# An antibody Fv against a Pseudomonas NIPSNAP family protein

An arginine on one helix of this Pseudomonas NIPSNAP family protein was the most distinctive residue of the site, approached by both the heavy chain (HC) and the light chain (LC) of the starting antibody Fv. All structures and binding outcomes here were predicted computationally, and none was measured in an assay.

Target sequence: MITCHVRYAIDPYQLPAFESYSRQWIGVVTRMGGQHHGYFLPAEGANNIAYCLFSFANLAEYERYRKESELDEECIRLVAEATQQRFILSYERTFLRPVLD

Starting Fv: VH: EVQLQESGAELMKPGASVKISCKATGYNILNRFMEWIKQRPGHSLEWIGEIIPRDLDTYYNEKVKGKVTFTADASSNTAYMQLSSLTSEDSAVYYCARSLRVFDYWGQGTTLTVSS VL: DIELTQSPATLSVTPGDSVSLSCRASQSIRKLLHWYQQKSHESPRLLIKYASEYVSGIPSRFSGSGSGTDFTLSINSVETEDFGVYFCQQSFQEPWTFGGGTKLDIK

Predicted structure:
Amino acid sequence: MITCHVRYAIDPYQLPAFESYSRQWIGVVTRMGGQHHGYFLPAEGANNIAYCLFSFANLAEYERYRKESELDEECIRLVAEATQQRFILSYERTFLRPVLD
Amino acid sequence: EVQLQESGAELMKPGASVKISCKATGYNILNRFMEWIKQRPGHSLEWIGEIIPRDLDTYYNEKVKGKVTFTADASSNTAYMQLSSLTSEDSAVYYCARSLRVFDYWGQGTTLTVSS
Amino acid sequence: DIELTQSPATLSVTPGDSVSLSCRASQSIRKLLHWYQQKSHESPRLLIKYASEYVSGIPSRFSGSGSGTDFTLSINSVETEDFGVYFCQQSFQEPWTFGGGTKLDIK
């Protein structure tokens, strides 16, 4: 199993837009064979950093998910909204081996 | 209206090769994946593999590695499956199906008969 | 490979009966299970996606349930046009695999 960790730098004045994006993306990853572990938005402390974690069986399944998402109408709409509204300023992806108990 | 039209029935000798076509109408094949499925008489459906026409990347069931080759031609909106070194075990109906994870439209099937 | 076991192999019913068809996976596939109908001399038709999701154009008498390893296709008040073979298929992990099928015969 491989886990994708994403650290987002977000626009703190557009948290509702990012939250809506996050909820929809959880459904997308799930129906494309991934296990989503959730989005984690600012609560206390820094107001502009969010995280998400989701897993696939291996990197090949992650790559298939990427190709599928590039053609999926919901994914295309979500990416276009984020690009146009600019509520995601930057992000960093890291692929990790999970240890879960 | 989405339709997948496969090429006609084939009667082949052992050791030959055959190329089955799947012409799409009602959508652009670059916007979906294409799946290939085998069904021998009295047997269940067996996934052969898929092609991603946008980048021509292919994924084959391990059981058919070396037997099958997928191609696609965006200008004719058509996907192809070539079977090589035919044996009687290749006698089956072959379906193409459109997907993104779910096989929502299927071709009518191509019957392949391999006889000595 | 993920094996899908369908039961019963054959089911004979009278039109108007309600029936349930079973599909069991060899490991959890969460809800990534789809149902197809194949009538004699026809290609398969998608009935239910993601265990229980509606497919446009499919009669409401068809419904699906389950998650993990145990899945059910239900047909409420079987009609004579429902005669055929029903297959489950998983899309959780390649290679995609199909169940052996359940043949629905009308008495």

Numbering is sequential along each chain, and binder residues carry HC or LC. The arginine, target Arg64, formed salt bridges with HC Glu50 and LC Glu94 and lay against LC Trp96. Farther along the helix, target Lys67, Glu68 and Leu71 faced the HC loops, while a second patch around target Arg31 met mainly the LC. A script chose each round's changes and applied them to the working design, the best one so far.

## The rim of the site and its charged pairs

Round 1 made HC I52L with LC R30N/E94L, and on a quick pass the prediction was that they helped binding. HC Leu52 kept the isoleucine's contact with target Lys67 and also reached Leu71, a natural partner for an aliphatic side chain. Nearby, HC Arg54 gained a salt bridge to target Glu70, although HC Phe33 left Lys67.

The LC changes both gave something up. LC Arg30 had hydrogen-bonded to the backbone of target Gly34 and rested on Gln35, whereas the asparagine only grazed Gly34. LC Leu94 traded the salt bridge to target Arg64 for faint contact with it and Glu61. Exposed polar contacts can be worth little because water competes for them, which may be why these were affordable. No single change could take the credit, and all three entered the working design.

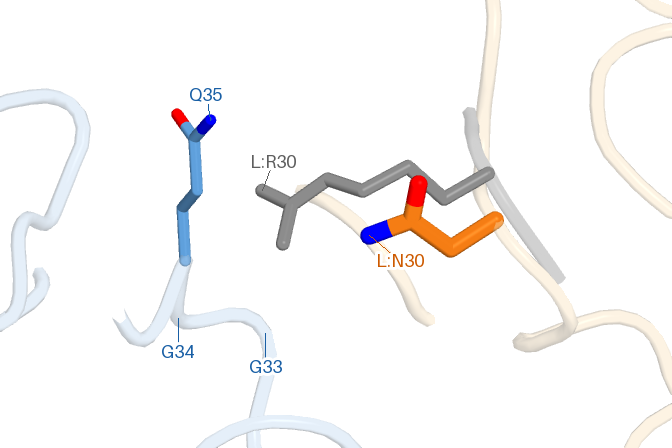
LC R30N beside target Gly33, Gly34 and Gln35, with the old side chain in gray, the new one in orange and the target's residues in blue. Each close-up shows one of several predicted models, with close polar atoms joined by dashes; some don't hold up in repeat predictions, and the text doesn't count them.

After round 2, HC N31I/L52E/R54E, the binder showed a predicted loss in affinity relative to the working design. HC position 31 brushed target Leu71 with either side chain. HC Glu52 made a salt bridge to target Lys67 but lost Leu71, and HC Asp57 lost its own bridge to that lysine, so one acid had effectively replaced another. HC Glu54 made no steady contact where the arginine had paired with target Glu70. Crowding more negative charge into an already acidic loop probably outweighed the new packing of HC Pro53 on target Leu71. The changes were dropped.

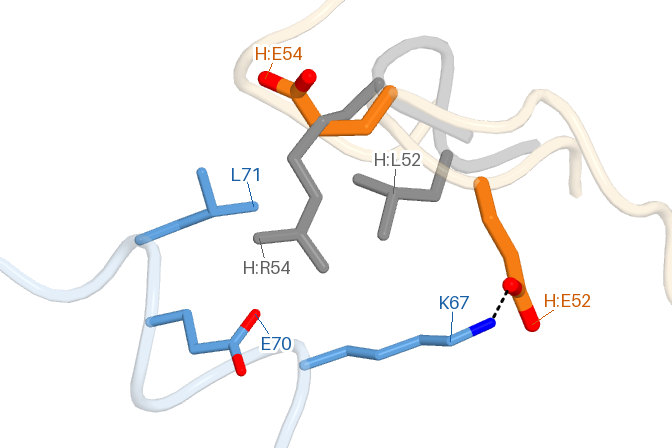
HC L52E/R54E near target Lys67, Glu70 and Leu71.

For modelled binding, round 3, HC R101E with LC Y50W/Q93K, was very harmful. HC Arg101 had linked the two patches, hydrogen-bonding to the backbone of target Met32 and forming a salt bridge with Glu68, despite lying close to the like-charged Arg64. The glutamate found a salt bridge with target Arg31, but it lost both polar links and put a negative charge beside Glu68. LC Trp50 lay on target Arg31 as the tyrosine had, and LC Lys93, like the glutamine, hardly reached the target. The charge reversal was the likeliest culprit, though it was not tested alone, and nothing was kept.

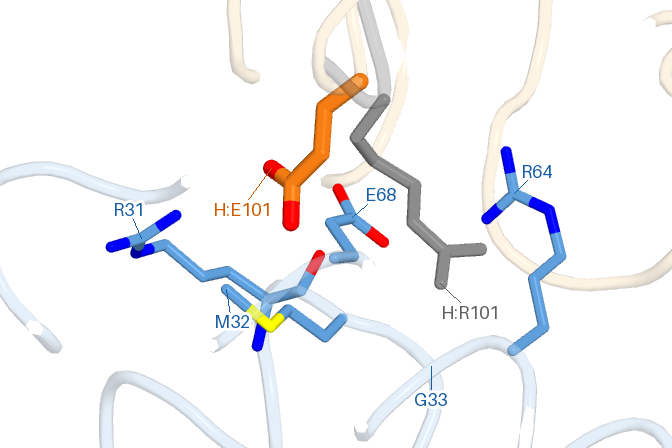
HC R101E among target Arg31, Met32, Gly33, Arg64 and Glu68.

## The helix face from Glu61 to Asp72

Round 4 brought HC E50R/L100Q, which at first look sharply weakened predicted binding. HC Arg50 paired with target Glu68 instead of Arg64. Target Arg64 also lost its packing against HC Phe33 and LC Trp96, though it picked up LC Leu94. Meanwhile HC Leu100, which had covered target Glu68, Leu71 and Asp72, became a glutamine touching only Leu71. Disturbing the arginine's surroundings while removing a hydrophobic contact surface plausibly cost far more than the new salt bridge returned. Both changes were discarded.

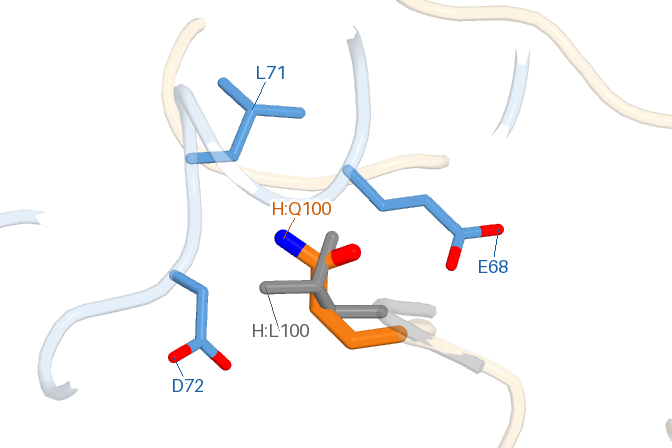
HC L100Q beside target Glu68, Leu71 and Asp72.

After LC Y54H/L94A in round 5, computed affinity stood about level with the working design. LC position 54 had no steady target contact before or after, and LC Ala94 skimmed target Glu61 and Arg64 much as the leucine had. A hydrogen bond appeared between HC Tyr59 and target Lys67 without evident benefit. The working design stayed as it was.

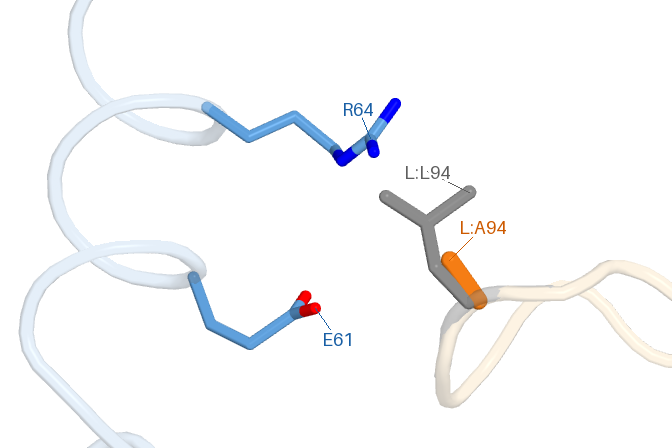
LC L94A near target Glu61 and Arg64.

Round 6, HC N31S/F103I, was beneficial for predicted binding. The altered residues' own contacts did not explain it: HC Ser31 only brushed target Leu71, as the asparagine had, and HC position 103 had no steady contact either way. Elsewhere, however, HC Glu35 gained a salt bridge to target Arg64, the backbone of HC Leu100 hydrogen-bonded to that same arginine, and LC Phe92 settled on target Gly33. A smaller side chain at the base of CDR-H3 may have let the loops reseat, but that was only an inference. Both changes were carried forward.

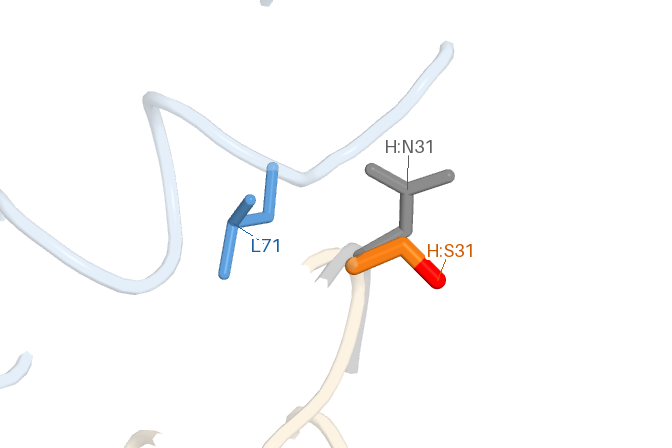
HC N31S next to target Leu71.

## The central loops and the Arg31 patch

A quick look at round 7, HC L100I with LC Y50R, suggested weaker modelled binding. HC Ile100 kept the backbone hydrogen bond to target Arg64 and the packing on Glu68 and Leu71, but no longer reached Asp72, perhaps because isoleucine branches closer to the backbone. LC Tyr50 had been lying against target Arg31 and hydrogen-bonding to its backbone, whereas the arginine scarcely touched it. An aromatic ring is generally a better neighbor for a guanidinium group than another positive charge. Either change could have been responsible, and neither was kept.

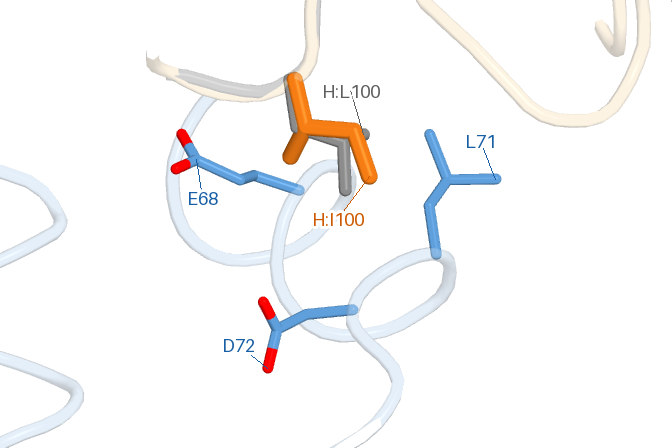
HC L100I against target Glu68, Leu71 and Asp72.

With HC F33Y/R101M in round 8, expected affinity fell below that of the working design. HC Tyr33 packed on target Arg64 and Glu68 just as the phenylalanine had. HC Met101 preserved the packing on target Met32 and Glu68, and its backbone hydrogen-bonded to Glu68, but the salt bridge and the bond to the Met32 backbone were gone. HC Leu100 also lost its hydrogen bond to target Arg64. Together with round 3, this suggested that a long side chain was not enough at HC 101 and that the guanidinium mattered. The pair was dropped.

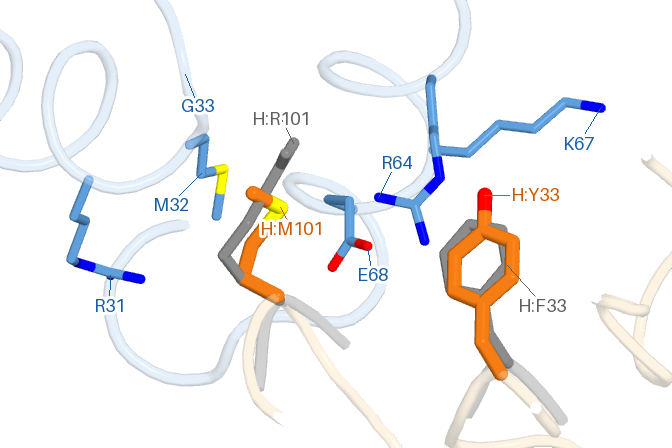
HC F33Y/R101M with target Arg31, Met32, Arg64, Lys67 and Glu68.

Round 9, HC F33E/D57L with LC L32I, was harmful to computed binding. HC Glu33 gave up the ring's packing on target Arg64 and set a carboxylate near Glu68, which HC Glu50 now also approached. Target Arg64 lost its bonds to HC Glu35 and the HC Leu100 backbone. HC Leu57 touched target Lys67 but could not replace the aspartate's salt bridge, while LC Ile32 met target Arg31 as the leucine had. The HC changes were the more probable cause, and all three were set aside.

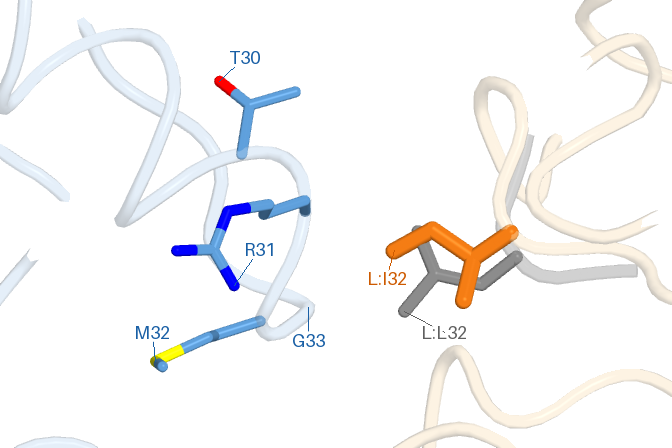
LC L32I beside target Thr30, Arg31, Met32 and Gly33.

## The Glu61 edge and the surroundings of Leu71

On a first reading, round 10, HC L56G with LC L94Q, was neutral for predicted binding. HC position 56 had no steady target contact in either form. LC Leu94 had by now come to rest on target Arg64, with its backbone hydrogen-bonded to Glu61. The glutamine lost the packing but kept the hydrogen bond, which needs no particular side chain. The working design was unchanged.

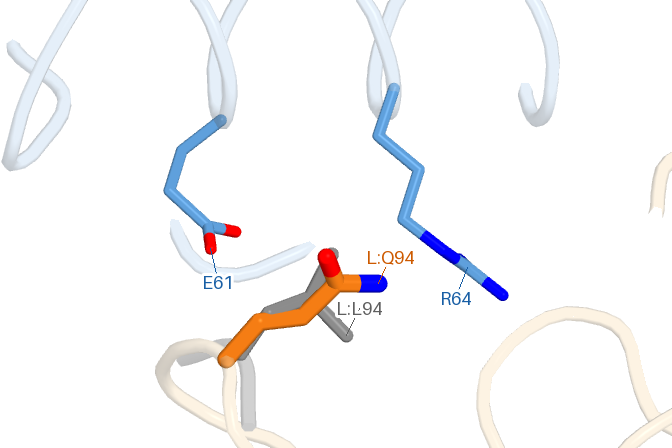
LC L94Q near target Glu61 and Arg64.

After round 11, HC S31N/L52I with LC Q93L, modelled affinity was on a par with the working design. HC Asn31 still grazed target Leu71, and LC Leu93 lay on target Glu61 like the glutamine. HC Ile52 lost target Leu71, but HC Phe33 and Arg54 moved onto it, possibly offsetting that loss and the broken salt bridges from HC Glu35 to target Arg64 and from HC Arg54 to target Glu70. The two HC reversions hinted that Ser31 and Leu52 had not been essential to the earlier gains. Nothing was carried forward.

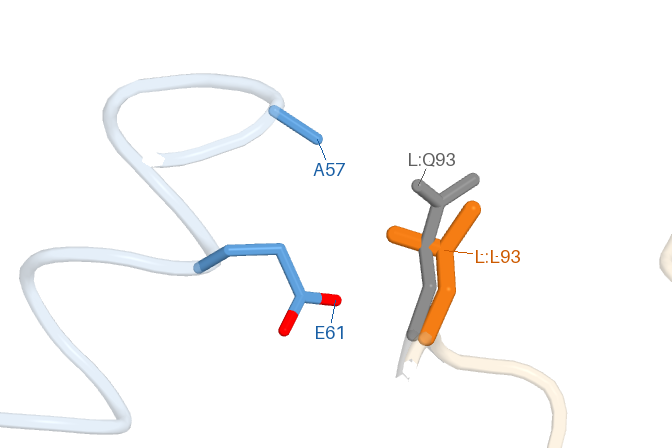
LC Q93L beside target Ala57 and Glu61.

For predicted binding, round 12, HC L100T with LC N30S/L32S, was detrimental. HC Thr100 retained the backbone hydrogen bond to target Arg64 but lost all the leucine's packing on Glu68, Leu71 and Asp72. LC Ser32 only grazed target Thr30 and Arg31, where the leucine had sat against Arg31, and LC position 30 remained marginal. Small polar side chains probably left both patches underfilled, so the working design stood.

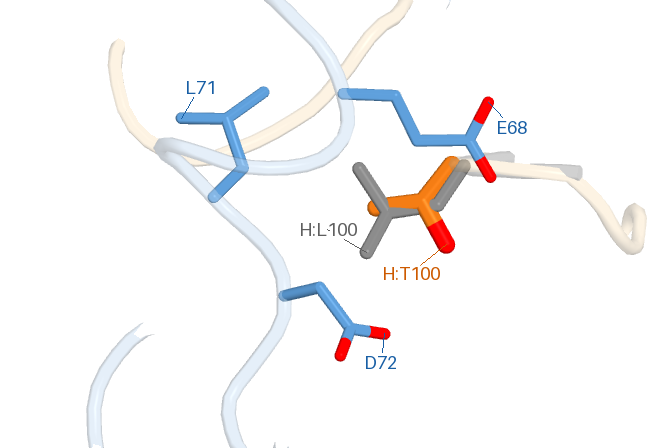
HC L100T near target Glu68, Leu71 and Asp72.

Round 13 introduced HC F33H/L100I, and the quick verdict was a large drop in computed binding. HC His33, smaller and more polar than phenylalanine, left target Arg64 and kept only faint contact with Glu68 and Leu71. HC Ile100 again missed target Asp72, and this time lost the backbone bond to Arg64 too. The salt bridges from HC Glu35 to target Arg64 and from HC Asp55 to target Lys67 also disappeared. Weakening two neighboring hydrophobic contacts may have loosened the whole grip on the helix. Neither change was kept.

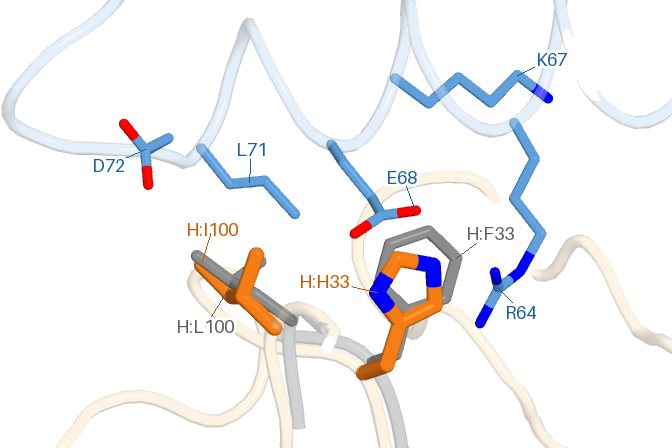
HC F33H/L100I along target Arg64, Lys67, Glu68, Leu71 and Asp72.

Following HC S31N with LC Q93I/L94A in round 14, expected affinity roughly matched the working design. HC Asn31 remained a glancing contact with target Leu71. LC Ile93 added target Ala57 to its contact with Glu61. LC Ala94 kept the backbone bond to target Glu61 but left Arg64, against which HC Glu50 now packed. This edge again appeared tolerant, and the changes were not adopted.

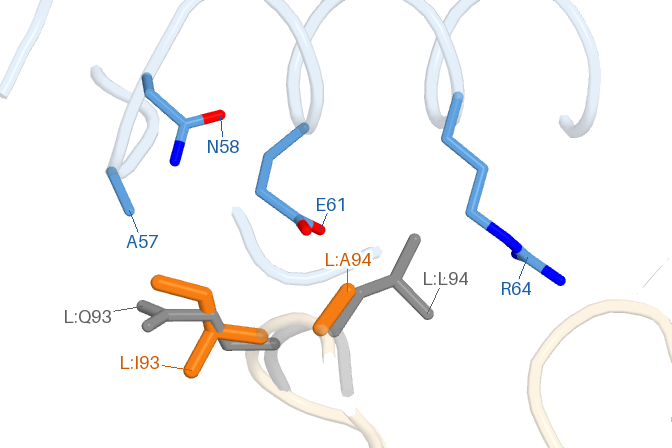
LC Q93I/L94A near target Ala57, Asn58, Glu61 and Arg64.

Round 15, HC L52Y with LC L32I, was inconsequential for modelled binding. HC Tyr52 kept the packing on target Lys67 and Leu71 and added hydrogen bonds to Glu70 and the Lys67 backbone. However, HC Leu100 came off target Glu68 and Asp72, and HC Arg54 shifted its packing from target Glu70 to Leu71, so gains and losses may have cancelled. LC Ile32 again matched the leucine against target Arg31. The working design was retained.

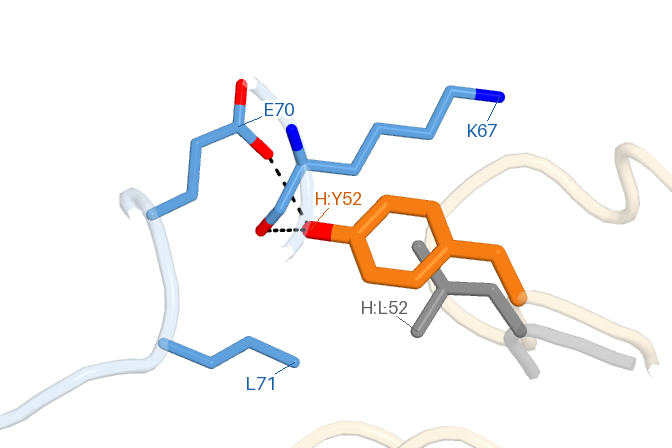
HC L52Y against target Lys67, Glu70 and Leu71.

## What the target wants from a binder

The best design overall came from round 6 and carried HC N31S/I52L/F103I with LC R30N/E94L. It was predicted to bind far better than the starting Fv, with a confidently modelled interface.

Final Fv: VH: EVQLQESGAELMKPGASVKISCKATGYNILSRFMEWIKQRPGHSLEWIGEILPRDLDTYYNEKVKGKVTFTADASSNTAYMQLSSLTSEDSAVYYCARSLRVIDYWGQGTTLTVSS VL: DIELTQSPATLSVTPGDSVSLSCRASQSINKLLHWYQQKSHESPRLLIKYASEYVSGIPSRFSGSGSGTDFTLSINSVETEDFGVYFCQQSFQLPWTFGGGTKLDIK

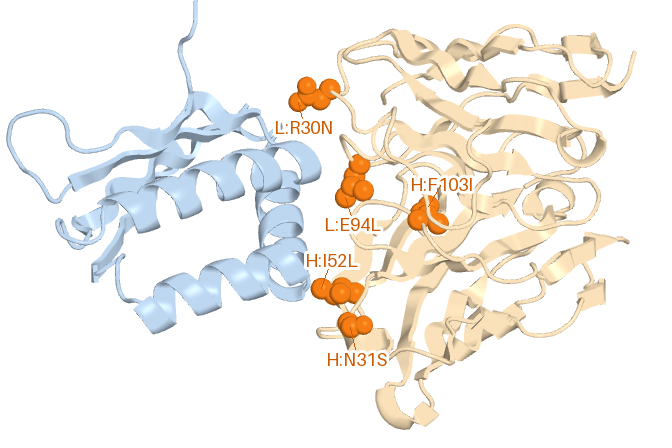
The whole final complex, with the target in pale blue, the binder in pale orange and the side chains that differ from the start as orange spheres.

Because changes came in groups, the preferences at single positions remained inferences. The predictions favored surrounding target Arg64 with acids at HC 35 and 50 and with the aromatic rings of HC Phe33 and LC Trp96. They favored leucine at HC 100 to cover target Glu68, Leu71 and Asp72, since every design with isoleucine, glutamine or threonine there fell behind. Arginine was preferred at HC 101, where it joined target Glu68 to the Met32 backbone.

Target Lys67 was well served by aspartates at HC 55 and 57 and an uncharged, bulky residue at HC 52. Target Arg31 suited LC Tyr50 and leucine or isoleucine at LC 32. LC 93 and 94 accepted varied uncharged side chains, and the smaller isoleucine at HC 103 accompanied a gain without any steady target contact.

The predictions disfavored acids near target Glu68, a positive charge at HC 50 or LC 50, further acids in CDR-H2, and polar replacements for the central hydrophobic residues. A new salt bridge did not rescue any design that gave up those established contacts.